The binder covers a mostly helical surface of a HigA-family addiction module antidote protein from Azospira. The patch combines exposed hydrophobic side chains, a few charged ones, and a short loop that offers hydroxyls and backbone groups for hydrogen bonding. The binder is an antibody Fv with a heavy chain (HC) and a light chain (LC).

Target sequence: MEKSGQPTQRNQAPSGPAGNGHLLDEISPGEILLEEFMKPSGLSRAELARRTGLSASLVSKIVSGNSSITSNSAAKLAGYFSTSPAMWLNLQREYRKRLARSQI

Starting design: VH: EVQLVQSGAEVKKPGESLRISCKGSGYTSAVYTITWVRQMPGKGLEWMGRIFLFFPDTNYSPSFQGHVTISADKSISTAYLQWSSLKASDTAMYYCARLSPNFLQYFAYWGQGTLVTVSS VL: DIQMTQSPSSLSASVGDRVTITCRASQSNLIDFNWYQQKPGKAPKLLIYAATSSPSGVPSRFSGSGSGTDFTLTISSLQPEDFATYYCQQHNPGGWFTFGQGTKVEIK

Structure prediction before any mutation:
């Protein structure tokens, strides 16, 4: 996959959510939220905000990669999508590590 | 169409291990979650826990945490429910289920059930 | 931990009767609330979602109402195929799902 101005790879069709572990490591947690959770469920950013109790502004920032997933937002996402909160926090932590390495 | 096909009925003795399976098919997108539900003879439905197939993330009901293991093999779209040491009280019907693909959180698809009988 | 208490646990009724089943949640912060029908030897089937909404293919005699902690399933005119066990189910912010204990509807 190709993305403008980033060392990350573009999302590709043969790598559906279940088979795309390596690409998930290079994609922001917000892209995972949008592509693997929201789009398949038909959830808009506004509807996700209503369902989770997160503000629409925060949802937009998370999805665009302009805000981190914190313990509060992880808990609310986990409640709605029936994940563990740790899943979201681990995605965020690993993304932060990769960004730190690639900023050289 | 989405289908969930479970492994066949099991007759076991206390102390034996067991793994039962739930295979999903008939979908064109990622599987969201596979949930396990217990129904003891003559009793109601009990949510045991769930797993995401594409993110092997598992969440258990507090009542079942540490008593069963839920796992998955995403390459064959299969979730598993496993006991390391069965008890007579594990005798029950076990269903797998999937949440709706829309944003509403209900169990839209159910497997046919796997009857597990544990007796001396 | 959220408990879902259905009332009654069982009832006997005749074809044509109006049947009302209630479900009370121990807390009011539910994300979603649903009703299922289960016939002997069969998997549960969704009957009502989002407390009040009917899926395609569910007869109009089934309706759901309520909010907060108190929910009701109504069968306006009981049919022979409606003799079954009914379960309420909730989804809460902790990411857990809980079913009520069930209400068995039997022929009188």
């Amino acid at each position: 996959m190709e993305k403008s101005g980033q060392p990350t790879q573009r999302n590709q069709a043969p790598s559906g959510p279940a088979g795309n572990g390596h690409l998930l490591d290079e994609i922001s947690p917000g892209e995972i939220l949008l592509e693997e959770f929201m789009k398949p469920s038909g959830l808009s950013r506004a509807e996700l905000a209503r369902r989770t109790g997160l503000s629409a502004s925060l949802v937009s920032k998370i999805v665009s990669g302009n805000s981190s997933i914190t313990s509060n937002s992880a808990a609310k996402l986990a409640g709605y999508f029936s994940t563990s909160p740790a899943m979201w926090l681990n995605l965020q932590r690993e993304y932060r590590k990769r960004l730190a390495r690639s900023q050289i | 169409e989405v289908q969930l096909v479970q492994s066949g009925a099991e007759v076991k003795k206390p102390g034996e291990s067991l793994r039962i399976s739930c295979k999903g098919s008939g979908y064109t997108s990622a599987v969201y979650t596979i949930t396990w539900v217990r129904q003891m003879p003559g009793k109601g439905l009990e949510w045991m826990g769930r797993i995401f197939l594409f993110f092997p993330d598992t969440n258990y009901s507090p009542s079942f945490q540490g008593h069963v293991t839920i796992s998955a093999d995403k390459s064959i779209s299969t979730a598993y429910l496993q006991w390391s040491s069965l008890k007579a009280s594990d005798t029950a019907m076990y269903y797998c289920a999937r949440l709706s693909p829309n944003f509403l959180q209900y169990f839209a698809y159910w497997g046919q059930g796997t009857l597990v009988t544990v007796s001396s | 931990d959220i408990q879902m208490t259905q009332s009654p646990s069982s009832l006997s009724a005749s074809v044509g009767d109006r049947v009302t089943i209630t479900c009370r949640a121990s807390q009011s912060n539910l994300i979603d609330f649903n009703w299922y029908q289960q016939k002997p030897g069969k998997a549960p089937k969704l009957l009502i979602y989002a407390a009040t909404s009917s899926p395609s293919g569910v007869p109009s005699r089934f309706s759901g109402s309520g909010s907060g902690t108190d929910f009701t399933l109504t069968i306006s005119s009981l049919q022979p195929e409606d003799f079954a066990t009914y379960y309420c189910q909730q989804h809460n912010p902790g990411g857990w799902f809980t079913f009520g204990q069930g209400t068995k509807v039997e022929i009188k």

Numbering is sequential along each chain. Binder residues always carry HC or LC, and those without a prefix belong to the target. Every structure and outcome here is a prediction, with no measured affinity behind it.

At the start, HC CDR-H2 lies across Ile32, Glu36, Phe37, Met87 and the Ser82–Ser84 loop. CDR-H3 and the LC gather around Arg51 and Tyr80. Each trial modifies the running best and is compared with it.

## Trial 1: LC 91

LC His91→Lys replaces a CDR-L3 residue that rests against Tyr80 and hydrogen-bonds to the Gly79 backbone. Predicted affinity is higher, and this becomes the running best. The pose shifts, and the lysine bonds to the backbones of both Gly79 and Tyr80, while HC Leu104 settles against Ser41 and Phe81. These backbone groups sit near the end of a helix, where exposed carbonyls probably welcome a positive charge.

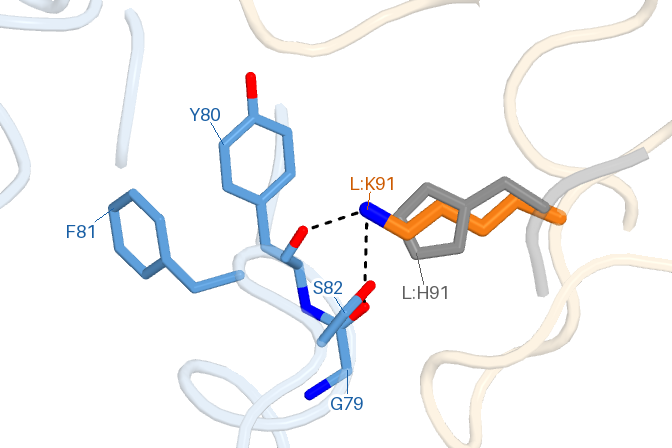
LC His91→Lys beside Gly79, Tyr80 and Ser82, with the old side chain gray, the new one orange and target residues blue. Dashes in these pictures mark polar contacts in a single prediction; the description keeps to bonds found in a majority of the models.

## Trial 2: HC 50 and 54

HC Arg50→Gln/Phe54→Arg alters CDR-H2, where the arginine now leans on Ser82 and the phenylalanine has no lasting contact. The pair ranks better and is carried forward. HC Gln50 and HC Asn59 hydrogen-bond to the Ser82 backbone, and HC Arg54 forms a salt bridge with Glu36. Either the charge pairing or the improved fit at the loop could contribute.

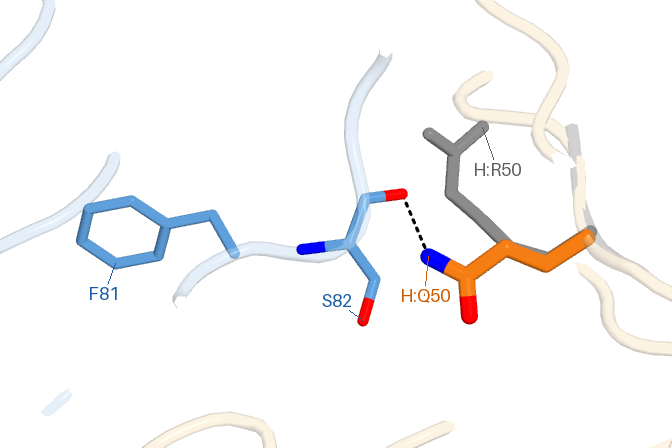
HC Arg50→Gln near Phe81 and Ser82, with the old binder laid onto the new pose.

## Trial 3: HC 102, LC 93 and 97

HC Asn102→Phe and LC Pro93→Leu/Phe97→Val change residues that only graze Ser41, Gly79 and Ser82, respectively. The variant ranks far worse, and no reliable pose emerges. Such light contacts do not explain the loss, though these residues may help shape the binder's loops.

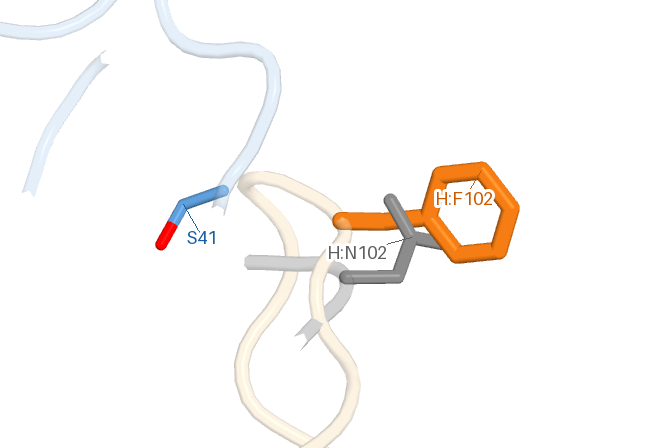
HC Asn102→Phe near Ser41.

## Trial 4: HC 50

HC Gln50→Arg restores the original residue in place of the glutamine bonded to the Ser82 backbone. Predicted affinity is lower. The arginine keeps that bond and reaches Thr83, but its neighbors give up contacts: HC Phe55 with Met87, HC Asp57 its packing on Ser84, and HC Asn59 with Ser82. In this setting, the shorter glutamine seems to let CDR-H2 sit more snugly.

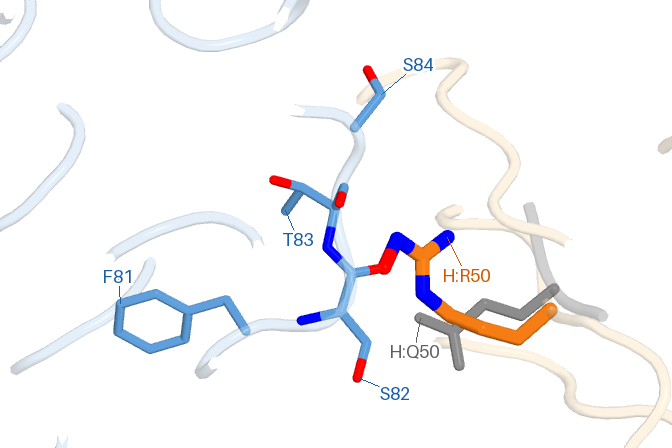
HC Gln50→Arg beside Ser82, Thr83 and Ser84.

## Trial 5: HC 103 and 104, LC 94

HC Phe103→Tyr/Leu104→Tyr comes with LC Gly94→Tyr. HC Phe103 lies against Leu43 and Arg51 and shares a backbone hydrogen bond with Ser41. HC Leu104 touches Ser41 and Phe81, and LC Gly94 skims Gly79.

The result ranks better and becomes the running best. HC Tyr103 packs against Leu43, Glu47 and Arg51, and its backbone now bonds to Arg51 and Tyr80. The backbones of HC Asn102 and LC Ile31 gain bonds to Tyr80 and Arg51, respectively. The other new tyrosines hardly meet the target. A ring with a polar tip plausibly suits this partly charged patch, but no single substitution can claim the gain.

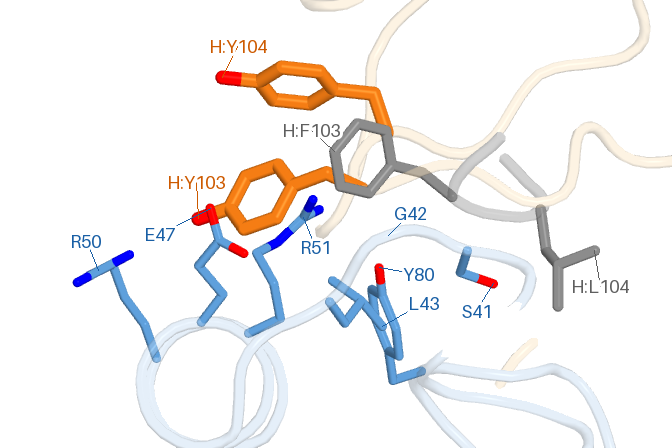
HC Phe103→Tyr/Leu104→Tyr among Ser41, Leu43, Glu47, Arg51 and Tyr80.

## Trial 6: HC 54 and 103, LC 94

HC Arg54→Ser/Tyr103→Leu and LC Tyr94→Leu replace the partner of Glu36, the ring against Leu43, Glu47 and Arg51, and a residue brushing Gly79. Predicted affinity is much lower. HC Ser54 makes no stable contact, and HC Leu103 keeps Leu43 but loses Glu47 and Arg51. Both smaller side chains probably fall short of their charged neighbors.

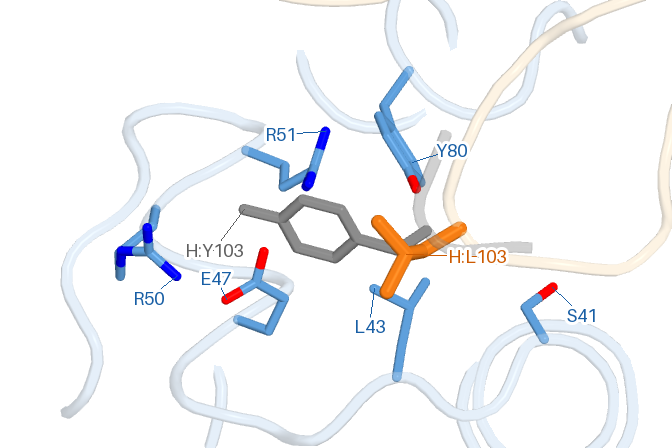
HC Tyr103→Leu near Leu43, Glu47 and Arg51.

## Trial 7: HC 101, LC 91

HC Pro101→Asn changes a residue at the fringe of Pro40 and Ser41, while LC Lys91→Glu reverses the charge bonded to Gly79, Tyr80 and Ser82. This ranks far worse, with no dependable placement on the target. Glutamate cannot donate hydrogen bonds to carbonyls, making it the likelier cause, though it is not tested alone.

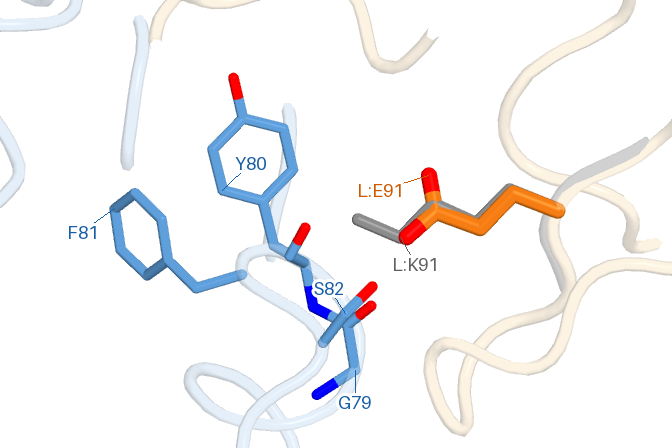
LC Lys91→Glu laid onto the earlier pose, beside Gly79, Tyr80 and Ser82.

## Trial 8: LC 94 and 97

LC Tyr94→Gly/Phe97→Arg removes rings that make only glancing contact with Gly79 and Ser82. Predicted affinity is far lower. LC Gly94 still skims Gly79, LC Arg97 finds no steady partner, and HC contacts with Met87, Ser82 and Tyr80 rearrange or disappear. LC position 97 typically faces the HC, so a charge there may disturb how the chains pair.

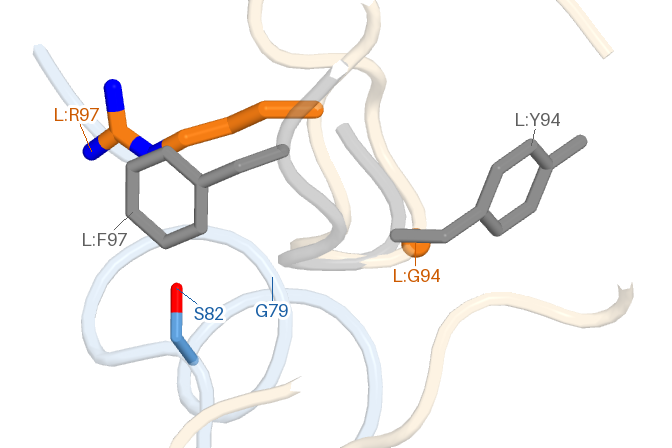
LC Tyr94→Gly/Phe97→Arg near Gly79 and Ser82.

## Trial 9: HC 31, LC 94

HC Val31→Ile enlarges a CDR-H1 residue resting on Glu36 and Phe37, and LC Tyr94→Trp enlarges the ring near Gly79. The ranking is about the same, so the running best stays. Contacts are unchanged, suggesting that the extra bulk fits but adds little.

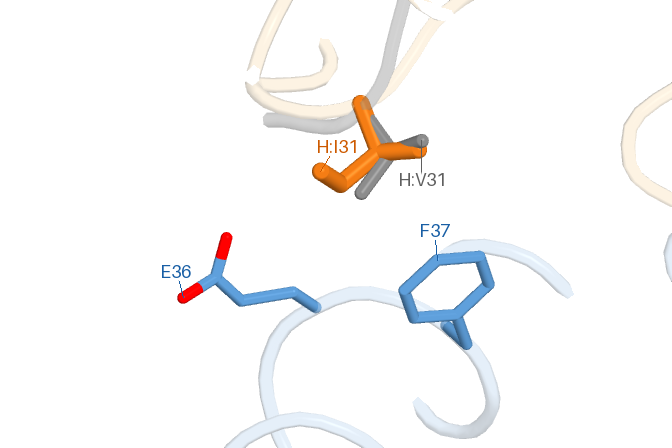
HC Val31→Ile against Glu36 and Phe37.

## Trial 10: HC 57 and 103

HC Asp57→Leu/Tyr103→Lys affects two well-connected residues. The aspartate bonds to the side chain and backbone of Ser84 and touches Thr83 and Met87, while the tyrosine covers Leu43, Glu47 and Arg51. The variant ranks far worse and yields no trustworthy pose. Leucine cannot reproduce the aspartate's hydrogen bonds, and lysine may be repelled by Arg51.

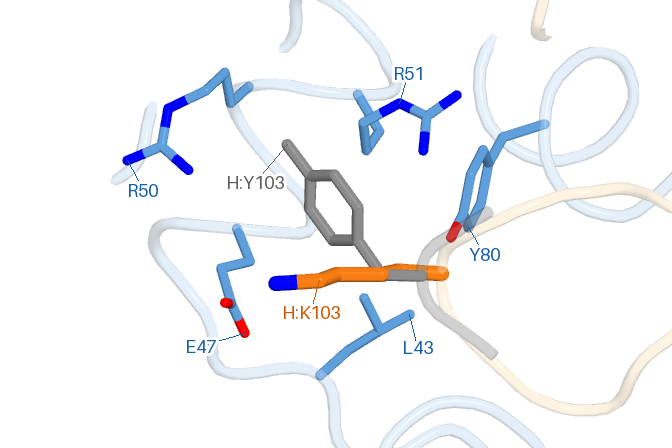
HC Tyr103→Lys laid onto the earlier pose, near Leu43, Glu47 and Arg51.

## Trial 11: HC 52 and 101

HC Phe52→Leu/Pro101→Arg swaps a ring touching Phe37, Ser82 and Thr83, and the proline near Pro40 and Ser41. Predicted affinity is higher, giving a new running best. HC Leu52 retains only Phe37, while HC Arg101 bonds to the Phe81 backbone. HC Gln105 gains a bond to the Tyr80 backbone, and HC Tyr104 meets Arg51, though HC Phe55 leaves Ile32. Another positive donor near the helix end may help, perhaps with the smaller leucine making room.

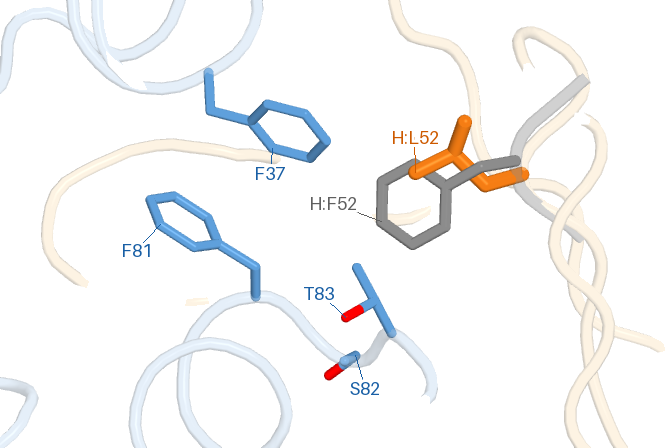
HC Phe52→Leu near Phe37, Ser82 and Thr83.

## Trial 12: HC 104, LC 97

HC Tyr104→Asn and LC Phe97→Leu replace one ring against Arg51 and another just reaching Ser82. The design ranks far worse, and its pose is uncertain. Lost packing on Arg51 may matter. So may LC Phe97, since every variant replacing it fares badly, although always alongside other substitutions.

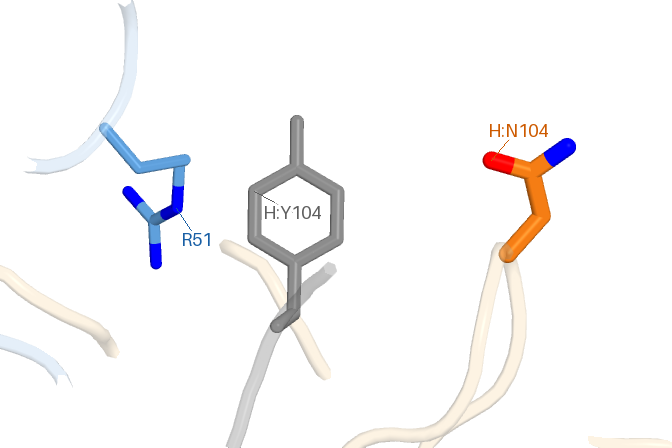
HC Tyr104→Asn laid onto the earlier pose, beside Arg51.

## Trial 13: HC 102, LC 52

HC Asn102→Thr changes a residue whose backbone bonds to Tyr80, and LC Thr52→Ser changes one with no consistent target contact. Predicted affinity is essentially unchanged, and neither is kept. HC Thr102 preserves the bond, which makes sense for an interaction that runs through the main chain.

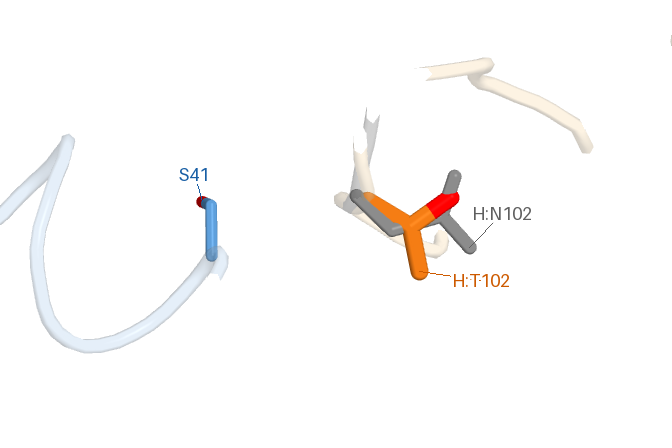
HC Asn102→Thr near Ser41.

## Trial 14: HC 105

HC Gln105→Asp shortens a side chain bonded to the Tyr80 backbone and makes it acidic. The variant ranks about level and is set aside. The aspartate only brushes Tyr80 and Ser82, and LC Lys91 loses Ser82, but the HC Arg101 backbone gains a bond to Ser41. These changes may roughly cancel.

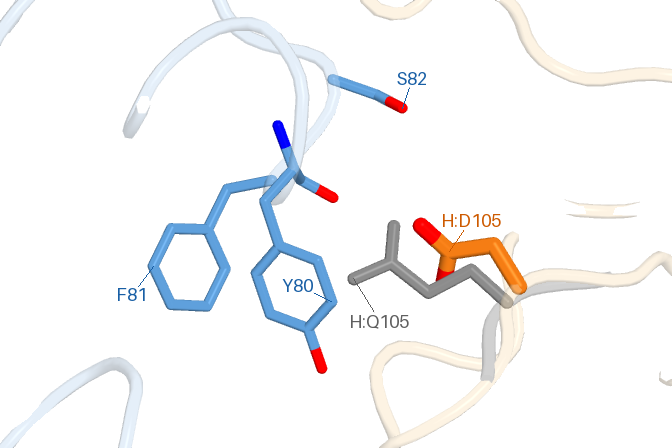
HC Gln105→Asp beside Tyr80, Phe81 and Ser82.

## Trial 15: HC 50, LC 92

HC Gln50→Arg revisits the partner of the Ser82 backbone, together with LC Asn92→Asp at the edge of Gly79. Predicted affinity barely moves, and the running best stands. The arginine again bonds to Ser82 and touches Thr83, while CDR-H3 sheds contacts with Phe81, Arg51 and Tyr80. The contacts do not explain the tie, but the cost of arginine here seems to depend on context.

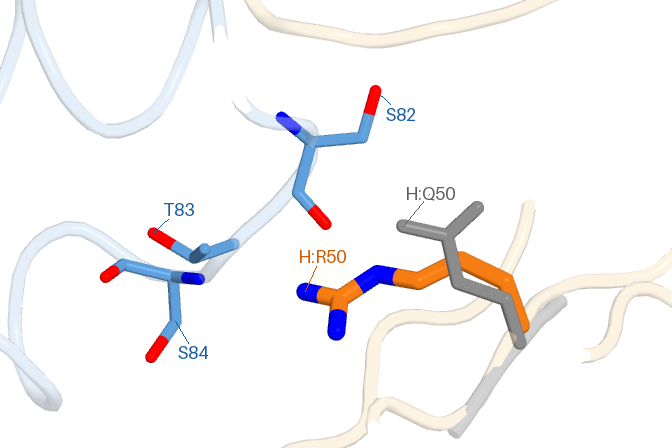
HC Gln50→Arg along Ser82, Thr83 and Ser84.

## Trial 16: HC 33, 50 and 105

HC Thr33→Ser/Gln50→Arg/Gln105→Asp changes a threonine with no steady target contact and the glutamines bonded to the Ser82 and Tyr80 backbones. The combination ranks far worse. Both HC Arg50 and HC Asp105 bond to Ser82, but the pose shifts: HC Leu52 leaves Phe37, HC Val31 leaves Glu36, and HC Asp57 leaves Thr83. Substitutions tolerated separately may conflict, or HC Thr33 may support the loops.

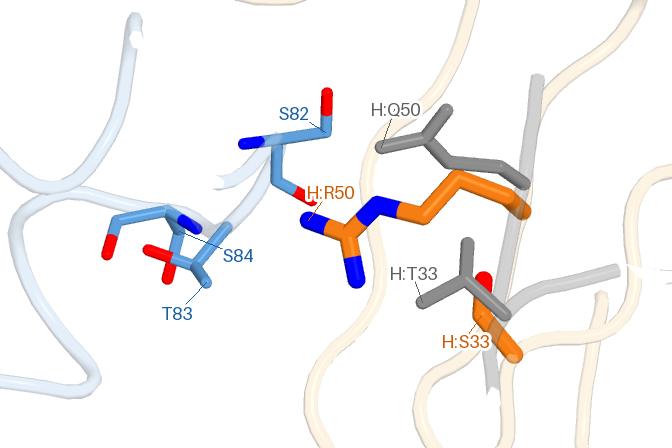
HC Thr33→Ser/Gln50→Arg near Ser82, Thr83 and Ser84.

## Trial 17: HC 50 and 57, LC 91

HC Gln50→Trp/Asp57→Tyr and LC Lys91→Met replace the polar partners of Ser82, Ser84 and the Gly79–Tyr80 backbone. Predicted affinity is much lower, and no convincing pose is found. The rings probably crowd the loop, and methionine cannot supply lysine's hydrogen bonds.

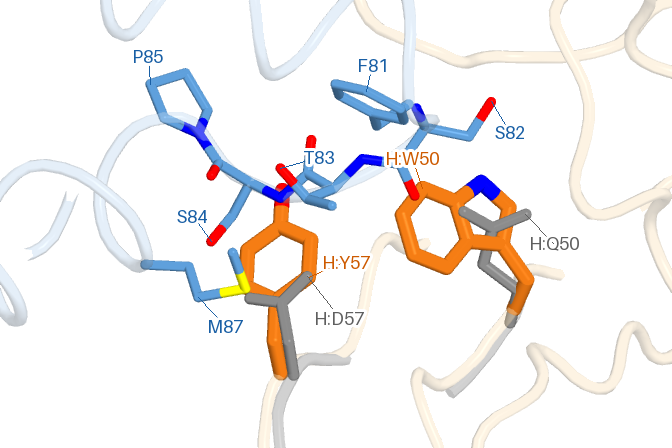
HC Gln50→Trp/Asp57→Tyr laid onto the earlier pose, near Ser82, Thr83, Ser84 and Met87.

## The final design

The best design overall comes from trial 11. It carries HC Arg50→Gln/Phe52→Leu/Phe54→Arg/Pro101→Arg/Phe103→Tyr/Leu104→Tyr and LC His91→Lys/Gly94→Tyr. It ranks far better than the start, and its predicted interface is confident.

Final sequence: VH: EVQLVQSGAEVKKPGESLRISCKGSGYTSAVYTITWVRQMPGKGLEWMGQILLRFPDTNYSPSFQGHVTISADKSISTAYLQWSSLKASDTAMYYCARLSRNYYQYFAYWGQGTLVTVSS VL: DIQMTQSPSSLSASVGDRVTITCRASQSNLIDFNWYQQKPGKAPKLLIYAATSSPSGVPSRFSGSGSGTDFTLTISSLQPEDFATYYCQQKNPYGWFTFGQGTKVEIK

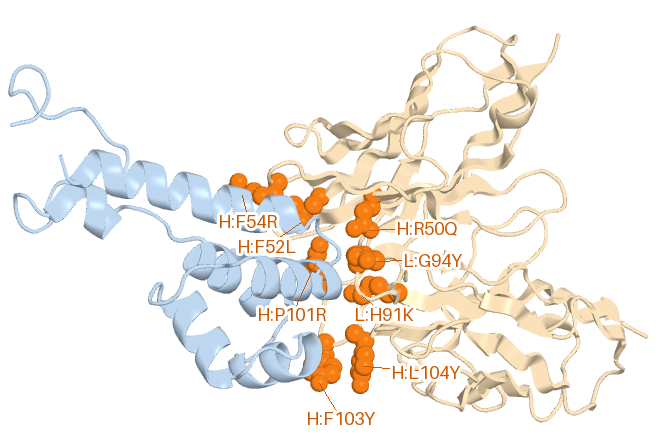
The final complex, with the target pale blue, the binder pale orange and the changed side chains as orange spheres.

## What the predictions favor

The predictions favor a polar center. Donors at LC Lys91, HC Gln50 and HC Arg101 meet the backbone from Gly79 to Ser82, and HC Asp57 holds Ser84. On one flank, hydrophobic HC Val31, HC Leu52 and HC Phe55 cover Phe37, with the last extending to Met87 and Leu91, while positive HC Arg54 pairs with Glu36. On the other, aromatic HC Tyr103 and HC Tyr104 lie against Arg51, which also forms a salt bridge with LC Asp32.

The predictions discourage an acidic or nonpolar residue at LC 91, a large uncharged one at HC 57, and the loss of rings at HC 103, HC 104 or LC 97, although all of this evidence comes from combined substitutions. Arginine at HC 50 never improves on glutamine. Similar side chains appear tolerated at HC 31, HC 102 and LC 94, but light contact with the target does not by itself make a position safe to change.